Designing a minibinder against Hyperthermus butylicus QueE

A surface of loops and helices that mixes leucines and prolines with charged side chains poses a chemical problem: a binder must cover the nonpolar groups while compensating the polar ones for the water they lose. The site here belongs to 7-carboxy-7-deazaguanine synthase (QueE) from Hyperthermus butylicus.

Target sequence: MSRSARRKTSALNTVLRVVEVFASIQGEGPFTGTYSVFVRLAGCNLRCPFCDTRYAWSLEAGKPLGVEELVEEIARYEPSLVVITGGEPLLQRHPLNSLVEGLESLGLRVQLETNGILPAPARDEQLWRVYHVVSPKDVPVRVPGAKLHPSWVDYARATGRAWFKFLVANEQHVREVAEYVAKLGIPRSRVYIMPLTPEKLDMKELLELHSRIASLAVKWRLNFSPRLHLLVQLP

Starting minibinder, 108 residues: GSLEELFEEFLEITYEMLEHIYKAMDAAERGDEETAKKHIEEALKLSEKLLEIARKAGSPELEKLARHLHETIKEMKEAFEKGDFERAIELMWEIIETVFEIIDIIES

This is the structural model for those sequences.
Amino acid sequence: MSRSARRKTSALNTVLRVVEVFASIQGEGPFTGTYSVFVRLAGCNLRCPFCDTRYAWSLEAGKPLGVEELVEEIARYEPSLVVITGGEPLLQRHPLNSLVEGLESLGLRVQLETNGILPAPARDEQLWRVYHVVSPKDVPVRVPGAKLHPSWVDYARATGRAWFKFLVANEQHVREVAEYVAKLGIPRSRVYIMPLTPEKLDMKELLELHSRIASLAVKWRLNFSPRLHLLVQLP
Amino acid sequence: GSLEELFEEFLEITYEMLEHIYKAMDAAERGDEETAKKHIEEALKLSEKLLEIARKAGSPELEKLARHLHETIKEMKEAFEKGDFERAIELMWEIIETVFEIIDIIES
């Protein structure tokens, strides 16, 4: 490859379609409460009826940003955690690996959020070394086409860097999750259940739902994930 | 299989094809032309399978998109072989956009 060819292919590898970048608190999963910068990537391979970020579904929702520019923007926030989310971030896998490389070169800790349809990172990817919160959408919520790729369980065992988070509305859903993770061999210490919140709940209803699901987590010996940002009214 | 099974297979092969496209571009960036060519050839084979599945599914819309993918990957291969890497990058984005169209059709 000529120098010019490498520069042009590097441009493809160094551009992401980004919907938004903002500072907030990680409200879900194992890093709940951490001061974070969120990077929402455009494009999703699902159309979940309960999705609260539908504006990120289309690739055209994102603006092209250079990875180096994005690393600089993120760094200015001085985050304790960089959360890469979307849509489905792994649809932009190649430039995403470049972003992760840039962030790690600055010592920034990275977490990816994924629906787990696309394969887990390979050993030779920059994504191999970051944390992943995998939110399967086939159980209990049964989104069509949402089959979890089996490599995520293998990745979690090999690295200890993946957790599995499930949306649940009731005890029947929790039972289904418990059966599902047992079948796949996912240990309870890696499993979170989280309230499936309707679009419009007042604060009392939101707290009651959190209380019910948290009680079920205790009953079923699973970890509980709040939606903390909703409770404290942050983005 | 059923129509649902054909659509699921179509998506799985589409994702595998896209992964090869990304690996080809990564290898090209490293100057590893042999690896890049290997992945482009795999992507091309997978796009032929997509056309076969679309025909089996009897979906004119998917067949049109599968044909577009196949032809775009062929053009990308030719651009890559000629050293026209600016053109190859443009075609890569067209492939990605077509993949999102396929996802929208199947997931809707």
């Amino acid at each position: 490859m000529s120098r010019s060819a490498r520069r042009k292919t590097s441009a493809l590898n160094t551009v992401l379609r980004v919907v938004e970048v903002f500072a907030s608190i990680q409200g879900e999963g194992p890093f709940t409460g951490t001061y974070s910068v969120f990077v929402r990537l455009a494009g999703c391979n699902l159309r979940c009826p309960f999705c609260d970020t539908r504006y990120a579904w289309s690739l055209e929702a994102g603006k092209p940003l250079g990875v180096e520019e994005l690393v600089e923007e993120i760094a200015r926030y001085e985050p304790s955690l960089v959360v890469i989310t979307g849509g489905e971030p792994l649809l932009q896998r190649h430039p995403l690996n470049s972003l992760v490389e840039g962030l790690e070169s600055l010592g920034l800790r990275v977490q990816l959020e994924t629906n787990g349809i696309l394969p887990a990172p390979a050993r030779d990817e920059q994504l191999w070394r970051v944390y992943h919160v995998v939110s399967p959408k086939d159980v209990p919520v049964r989104v069509p086409g949402a089959k979890l790729h089996p490599s995520w369980v293998d990745y979690a065992r090999a690295t200890g860097r993946a957790w599995f988070k499930f949306l649940v509305a009731n005890e029947q859903h929790v039972r289904e999750v418990a059966e599902y993770v047992a079948k796949l061999g996912i240990p309870r210490s890696r499993v979170y259940i989280m309230p499936l919140t309707p679009e419009k709940l007042d604060m009392k209803e939101l707290l009651e739902l959190h209380s019910r699901i948290a009680s079920l987590a205790v009953k079923w010996r699973l970890n509980f994930s709040p939606r903390l940002h909703l409770l404290v009214q942050l983005p | 299989g059923s129509l649902e099974e054909l659509f699921e297979e179509f998506l799985e092969i589409t994702y595998e094809m896209l992964e090869h496209i990304y690996k080809a571009m990564d290898a090209a960036e490293r100057g590893d032309e042999e690896t890049a060519k290997k992945h482009i050839e795999e992507a091309l084979k997978l796009s032929e399978k997509l056309l076969e599945i679309a025909r089996k599914a009897g979906s004119p819309e998917l067949e049109k998109l599968a044909r577009h993918l196949h032809e775009t990957i062929k053009e990308m291969k030719e651009a890559f072989e000629k050293g026209d890497f600016e053109r190859a990058i443009e075609l890569m984005w067209e492939i990605i956009e077509t993949v999102f169209e396929i996802i929208d059709i199947i997931e809707s």

Every structure and every effect on binding described here is predicted by computation, not measured. Each step makes substitutions in the working design, the best one so far. At first this is the starting minibinder, which cannot be placed on the target with confidence.

Step 1. The substitutions E19W, D26E and E29K, all in binder helix 1, score as poorly as the start. They add a large aromatic ring, lengthen an acid and reverse a charge, but no reliable binding mode emerges, so there are no contacts to interpret. The starting design stays.

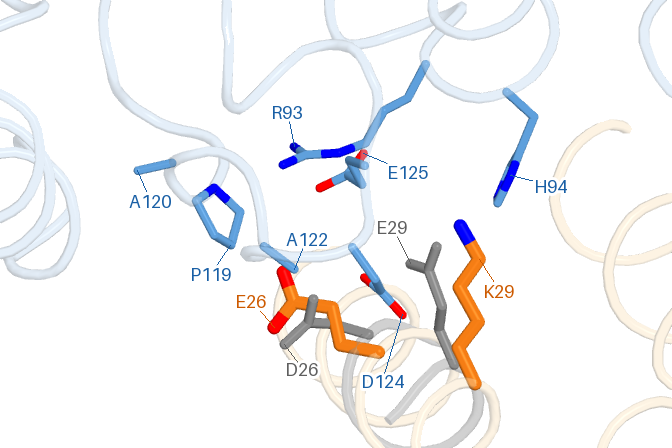
D26E and E29K near target Arg93, His94 and Asp124, with the old binder laid onto the new pose, old side chains gray, new ones orange and target residues blue. Each close-up shows one of several predicted models, with close polar atoms joined by dashes; only those that persist from model to model count as bonds in the text.

Step 2. Combining D26E and E29K with D104W also scores level with the start. The tryptophan now replaces an acid in helix 4, yet the binder's position remains uncertain, and nothing is kept.

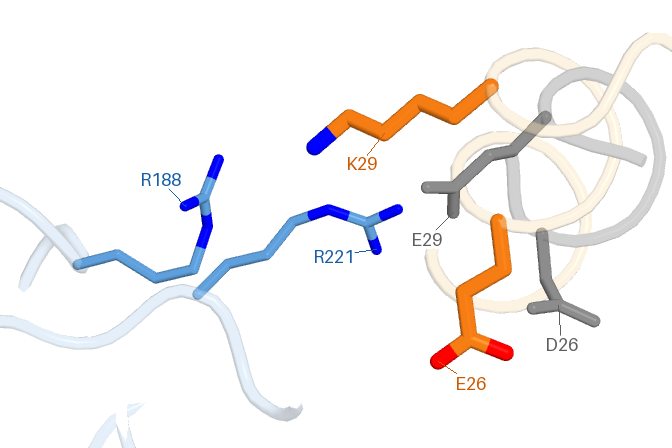
D26E and E29K near target Arg188 and Arg221, with the old binder overlaid on the new pose.

Step 3. L11F with D26E and E29K scores far above the start. The binder now has a defined position, where its Glu26 hydrogen-bonds to target His94 and its Lys29 forms a salt bridge with target Glu101, an acid that the former glutamate would be expected to repel. Binder Phe11, in helix 1, makes no lasting target contact. It may act indirectly, or the earlier tryptophans may have interfered. All three substitutions enter the working design.

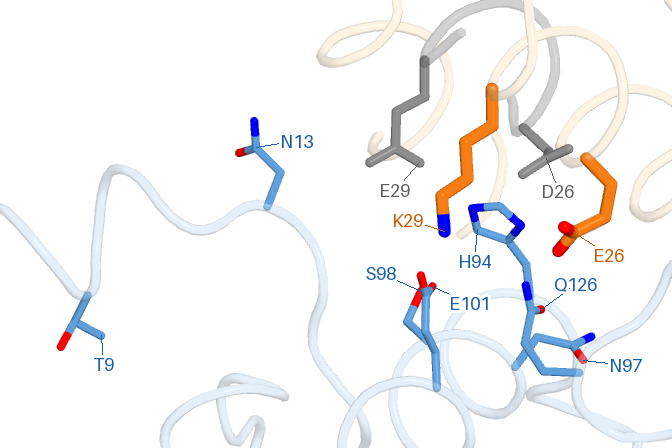
D26E and E29K with target His94, Asn97, Ser98 and Glu101.

Step 4. F11L with E19L is computed to be strongly unfavorable. Binder Glu19 had rested against target Pro119, a contact that leucine might seem to suit, but the complex is no longer reliably predicted. Either substitution could be responsible, and both are dropped.

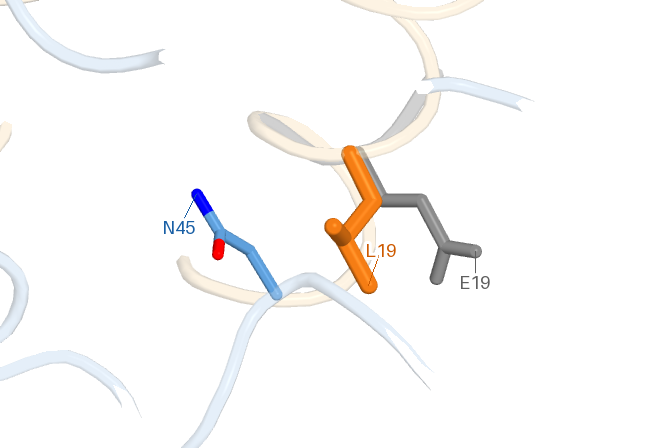
E19L near target Asn45, with the old binder overlaid on the new pose.

Step 5. E26T and E86Y together score far below the working design. Beforehand, binder Glu26 bonds to target His94, while Glu86 in helix 4 only grazes target Asn13; afterward, no dependable placement remains. Threonine may be too short to reach a polar partner, or tyrosine may crowd the interface edge.

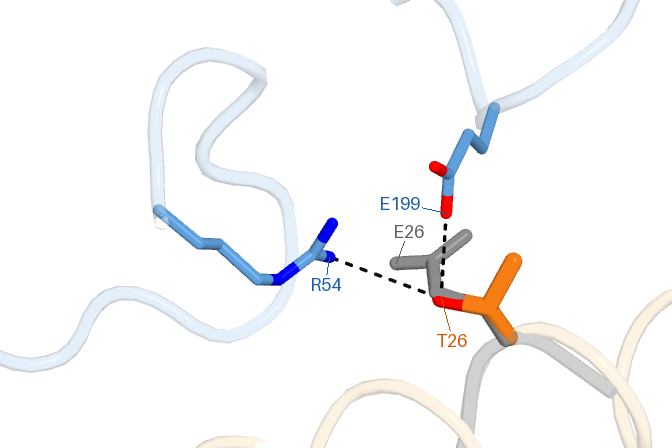
E26T near target Arg54 and Glu199, with the old binder overlaid on the new pose.

Step 6. F11L with I89Y is computed to be favorable. In helix 4, Ile89 had leaned on target Asn13, whereas Tyr89 lies against target Thr14 and His94 and hydrogen-bonds to the backbone of Val15. A ring tipped with a hydroxyl plausibly suits this partly polar patch. Binder position 11 has no steady contact either way, and phenylalanine proves dispensable there in this setting. Both substitutions carry forward.

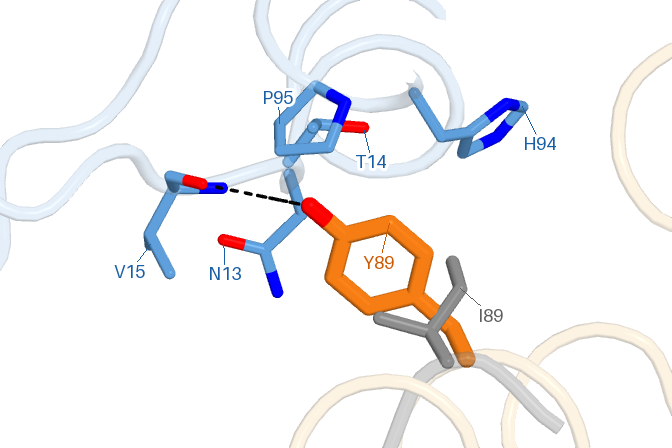
I89Y with target Asn13, Thr14, Val15 and His94.

Step 7. With E19F and Y89I, the binder scores far below the working design. It gives up the tyrosine that bonds to target Val15, puts a rigid ring where its Glu19 met target Pro119, and loses its defined position. The two effects cannot be separated.

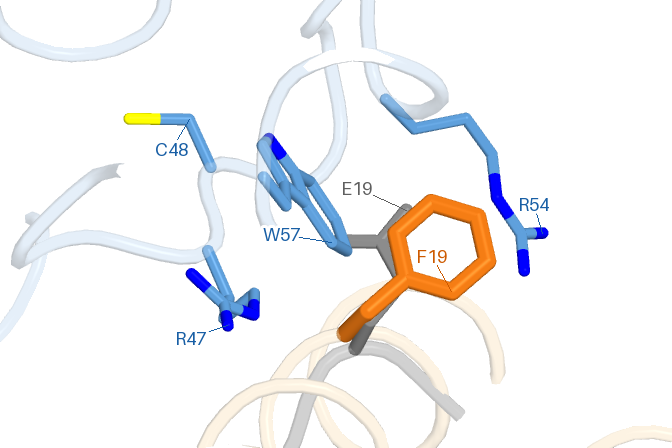
E19F near target Arg47, Arg54 and Trp57, with the old binder overlaid on the new pose.

Step 8. The pair E26S and F100H is computed to be highly unfavorable. In the working design, Glu26 hydrogen-bonds to target His94 and Asn97, and Phe100 in helix 4 covers target Gly43, Cys44, Leu59 and Leu91. The variant cannot be placed reliably. Serine may lack the reach, and polar histidine may be a poor match for that largely nonpolar patch.

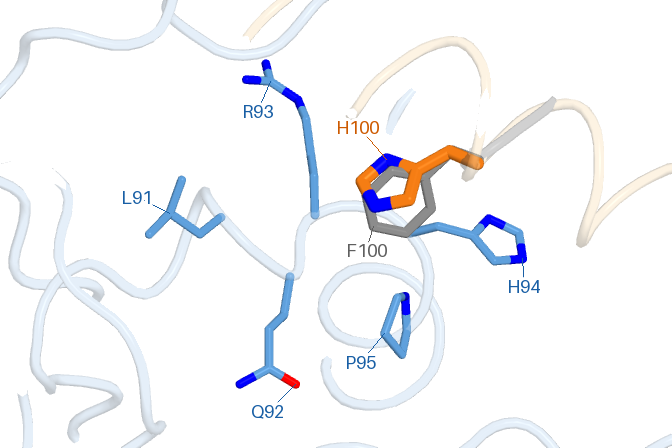
F100H near target Leu91, Gln92 and Arg93, with the old binder overlaid on the new pose.

Step 9. Y89I with F100W scores far below the working design. Again the binding mode becomes uncertain. Tryptophan is hydrophobic but may be too bulky for the space by target Leu59 and Leu91, although losing the contacts of binder Tyr89 could also account for the result.

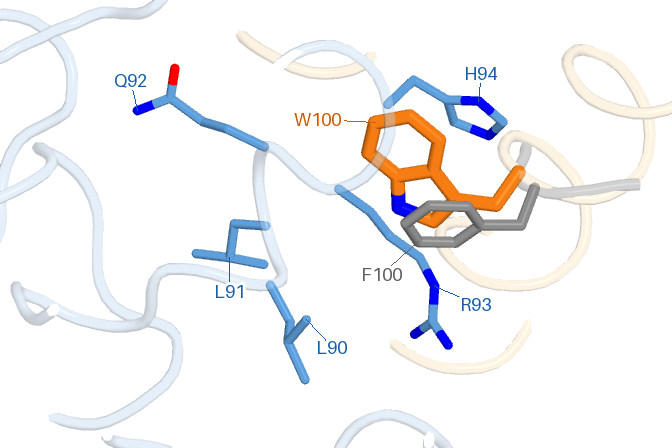
F100W near target Leu90, Leu91 and Gln92, with the old binder overlaid on the new pose.

Step 10. Y89I with E107Y is computed to be slightly favorable. Binder Ile89 only brushes target Ser10 and Thr14, and Glu26 stops packing against target Asn97. At the end of helix 4, however, where Glu107 hardly reached the target, Tyr107 lies against target Arg47 and hydrogen-bonds to the backbone of Pro144. This new anchor seems to offset the one surrendered, and the variant becomes the working design.

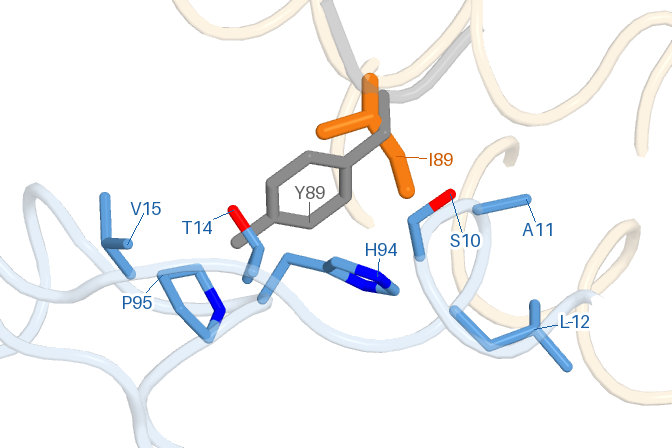
Y89I with target Ser10, Thr14, Val15 and His94.

Step 11. Making L11Y and Y107E gives a variant that scores far below the working design. Binder Tyr11, like the leucine before it, finds no steady partner. Glu107 still touches target Arg47 but lacks the bond to the Pro144 backbone. That loss is the visible explanation, though an indirect cost at position 11 remains possible.

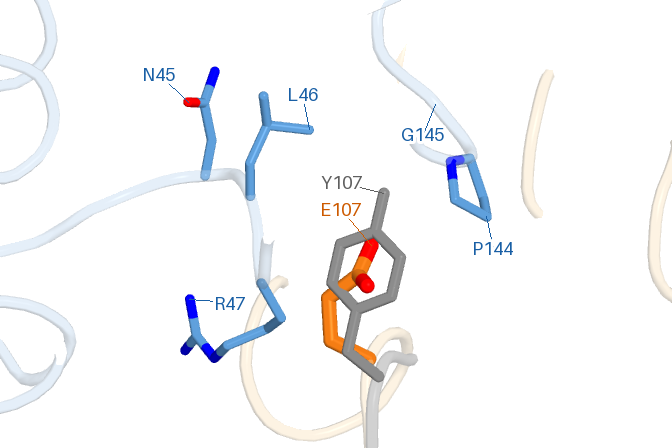
Y107E with target Arg47, Pro144 and Gly145.

Step 12. Together, E19L, Y22F and Y107E are computed to be strongly unfavorable. In helix 1, Leu19 contacts target Arg93 and Pro119 but cannot keep glutamate's salt bridge to the arginine. Binder Phe22 stays against target Arg93 and His94, without tyrosine's hydrogen bond to the Leu91 backbone. Binder Glu107 only skims the target and loses the Pro144 bond. Each substitution removes a polar link, and the remaining packing apparently cannot compensate.

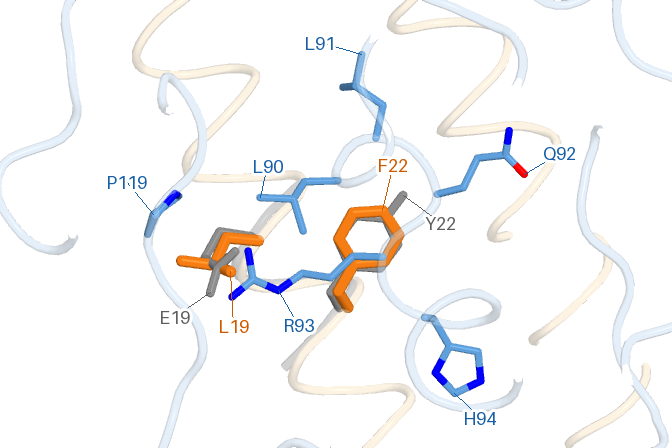
E19L and Y22F with target Leu91, Arg93, His94 and Pro119.

Step 13. The set E19Y, E26Q and F100L scores above the working design. Binder Tyr19 trades the salt bridge with target Arg93 for packing against it, and still meets Pro119. Gln26 switches from target His94 to the side chain and backbone of Asp124, an acid better matched by an amide than by glutamate. Leu100 covers target Gly43, Cys44 and Leu59, but no longer Leu91. Elsewhere, binder Tyr15 gains a hydrogen bond to the backbone of target Asn45, and Lys29 leaves target Glu101 to touch His94 and bond to Ser98. Credit belongs to the set, and all three carry forward.

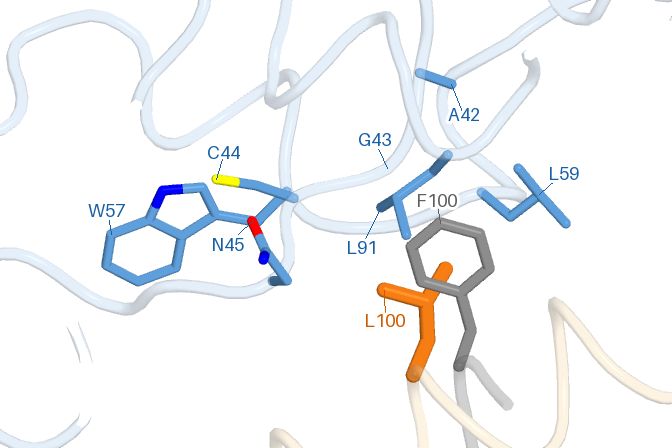
F100L with target Gly43, Cys44, Leu59 and Leu91.

Step 14. Y22W with F85V scores about level with the working design. Binder Trp22 adds contact with target Leu90 and Leu118 but forfeits the Leu91 backbone bond. In helix 4, Val85 loses phenylalanine's contact with target Leu12, while Glu86 picks up target Thr9. Binder Tyr19 also parts from target Arg93, and Lys29 from target His94 and Ser98. Gains and losses seem to cancel, and neither substitution is kept.

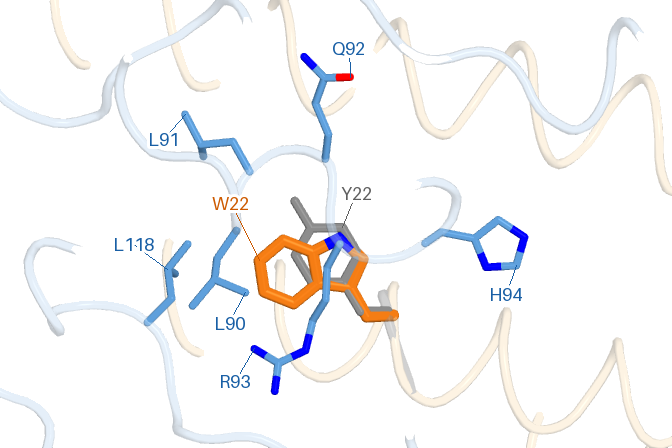
Y22W with target Leu90, Leu91, Arg93 and Leu118.

Step 15. K23R alone is computed to be roughly neutral. In helix 1, lysine scarcely reached target Ala122 and Asp124, whereas arginine forms a salt bridge with Asp124. Meanwhile binder Lys29 loses target His94 and Ser98, and Leu100 loses target Gly43, which may explain why the new bridge brings no net gain. The working design retains lysine.

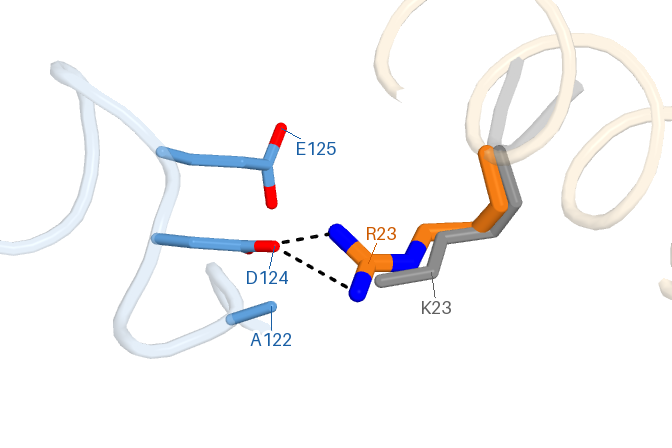
K23R with target Ala122, Asp124 and Glu125.

Step 16. Q26E, L100F and Y107E jointly score far below the working design. They remove the amide bonded to target Asp124, enlarge the side chain over Leu59 and take away the ring against Leu46, Arg47 and Pro144, leaving no reliable placement. All three restored residues served in earlier working designs, so their value appears to depend on the rest of the binder.

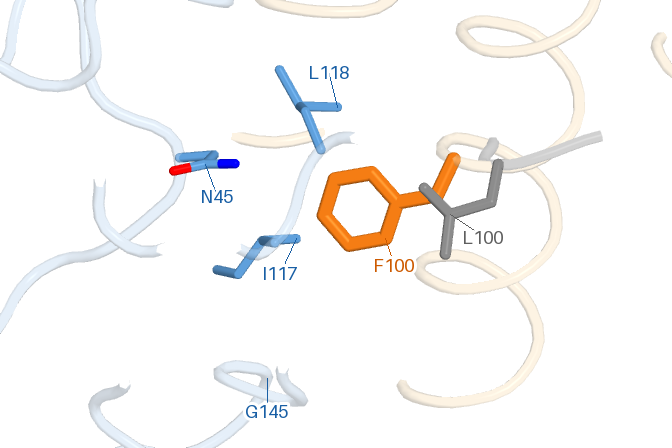
L100F near target Asn45, Ile117 and Leu118, with the old binder overlaid on the new pose.

The best design overall comes from step 13. It differs from the start by E19Y, D26Q, E29K, F100L and E107Y, scores far above it and has a confidently predicted interface.

Final sequence: GSLEELFEEFLEITYEMLYHIYKAMQAAKRGDEETAKKHIEEALKLSEKLLEIARKAGSPELEKLARHLHETIKEMKEAFEKGDFERAIELMWEIIETVLEIIDIIYS

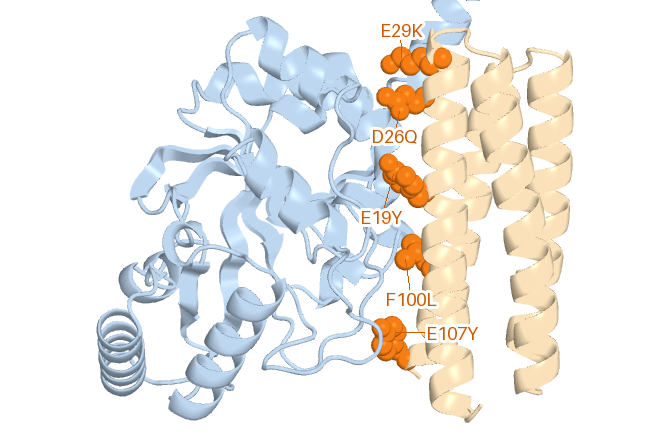
The final complex, with the target pale blue, the binder pale orange and side chains that differ from the start as orange spheres.

Against this target, the predictions favor two helices that combine packing with hydrogen bonds to the target backbone. Tyrosines at binder positions 15, 22 and 107 do both, bonding to target Asn45, Leu91 and Pro144 respectively. In helix 1, the favored combination also has tyrosine at 19 against target Arg93 and Pro119, and long polar side chains beyond it: Gln26 and Arg30 for target Asp124, and Lys29 for target Ser98.

In helix 4, the predictions favor a hydrophobic residue of moderate size at 100, over target Cys44 and Leu59. In the final model, binder Phe85 and Ile89 cover target Leu12, Trp93 spans target Arg17, Leu59, Gln92 and Pro95, and Asp104 pairs with target Arg47. Binder Tyr15, Arg30 and Trp93 are never varied, so their roles rest on modelled contacts alone.

The predictions argue against serine or threonine at binder position 26, histidine or tryptophan at 100, leucine or phenylalanine at 19, and giving up a tyrosine at 89 or 107 without a replacement anchor. Each of these appears only alongside other substitutions, so the warnings apply most firmly to the combinations tried.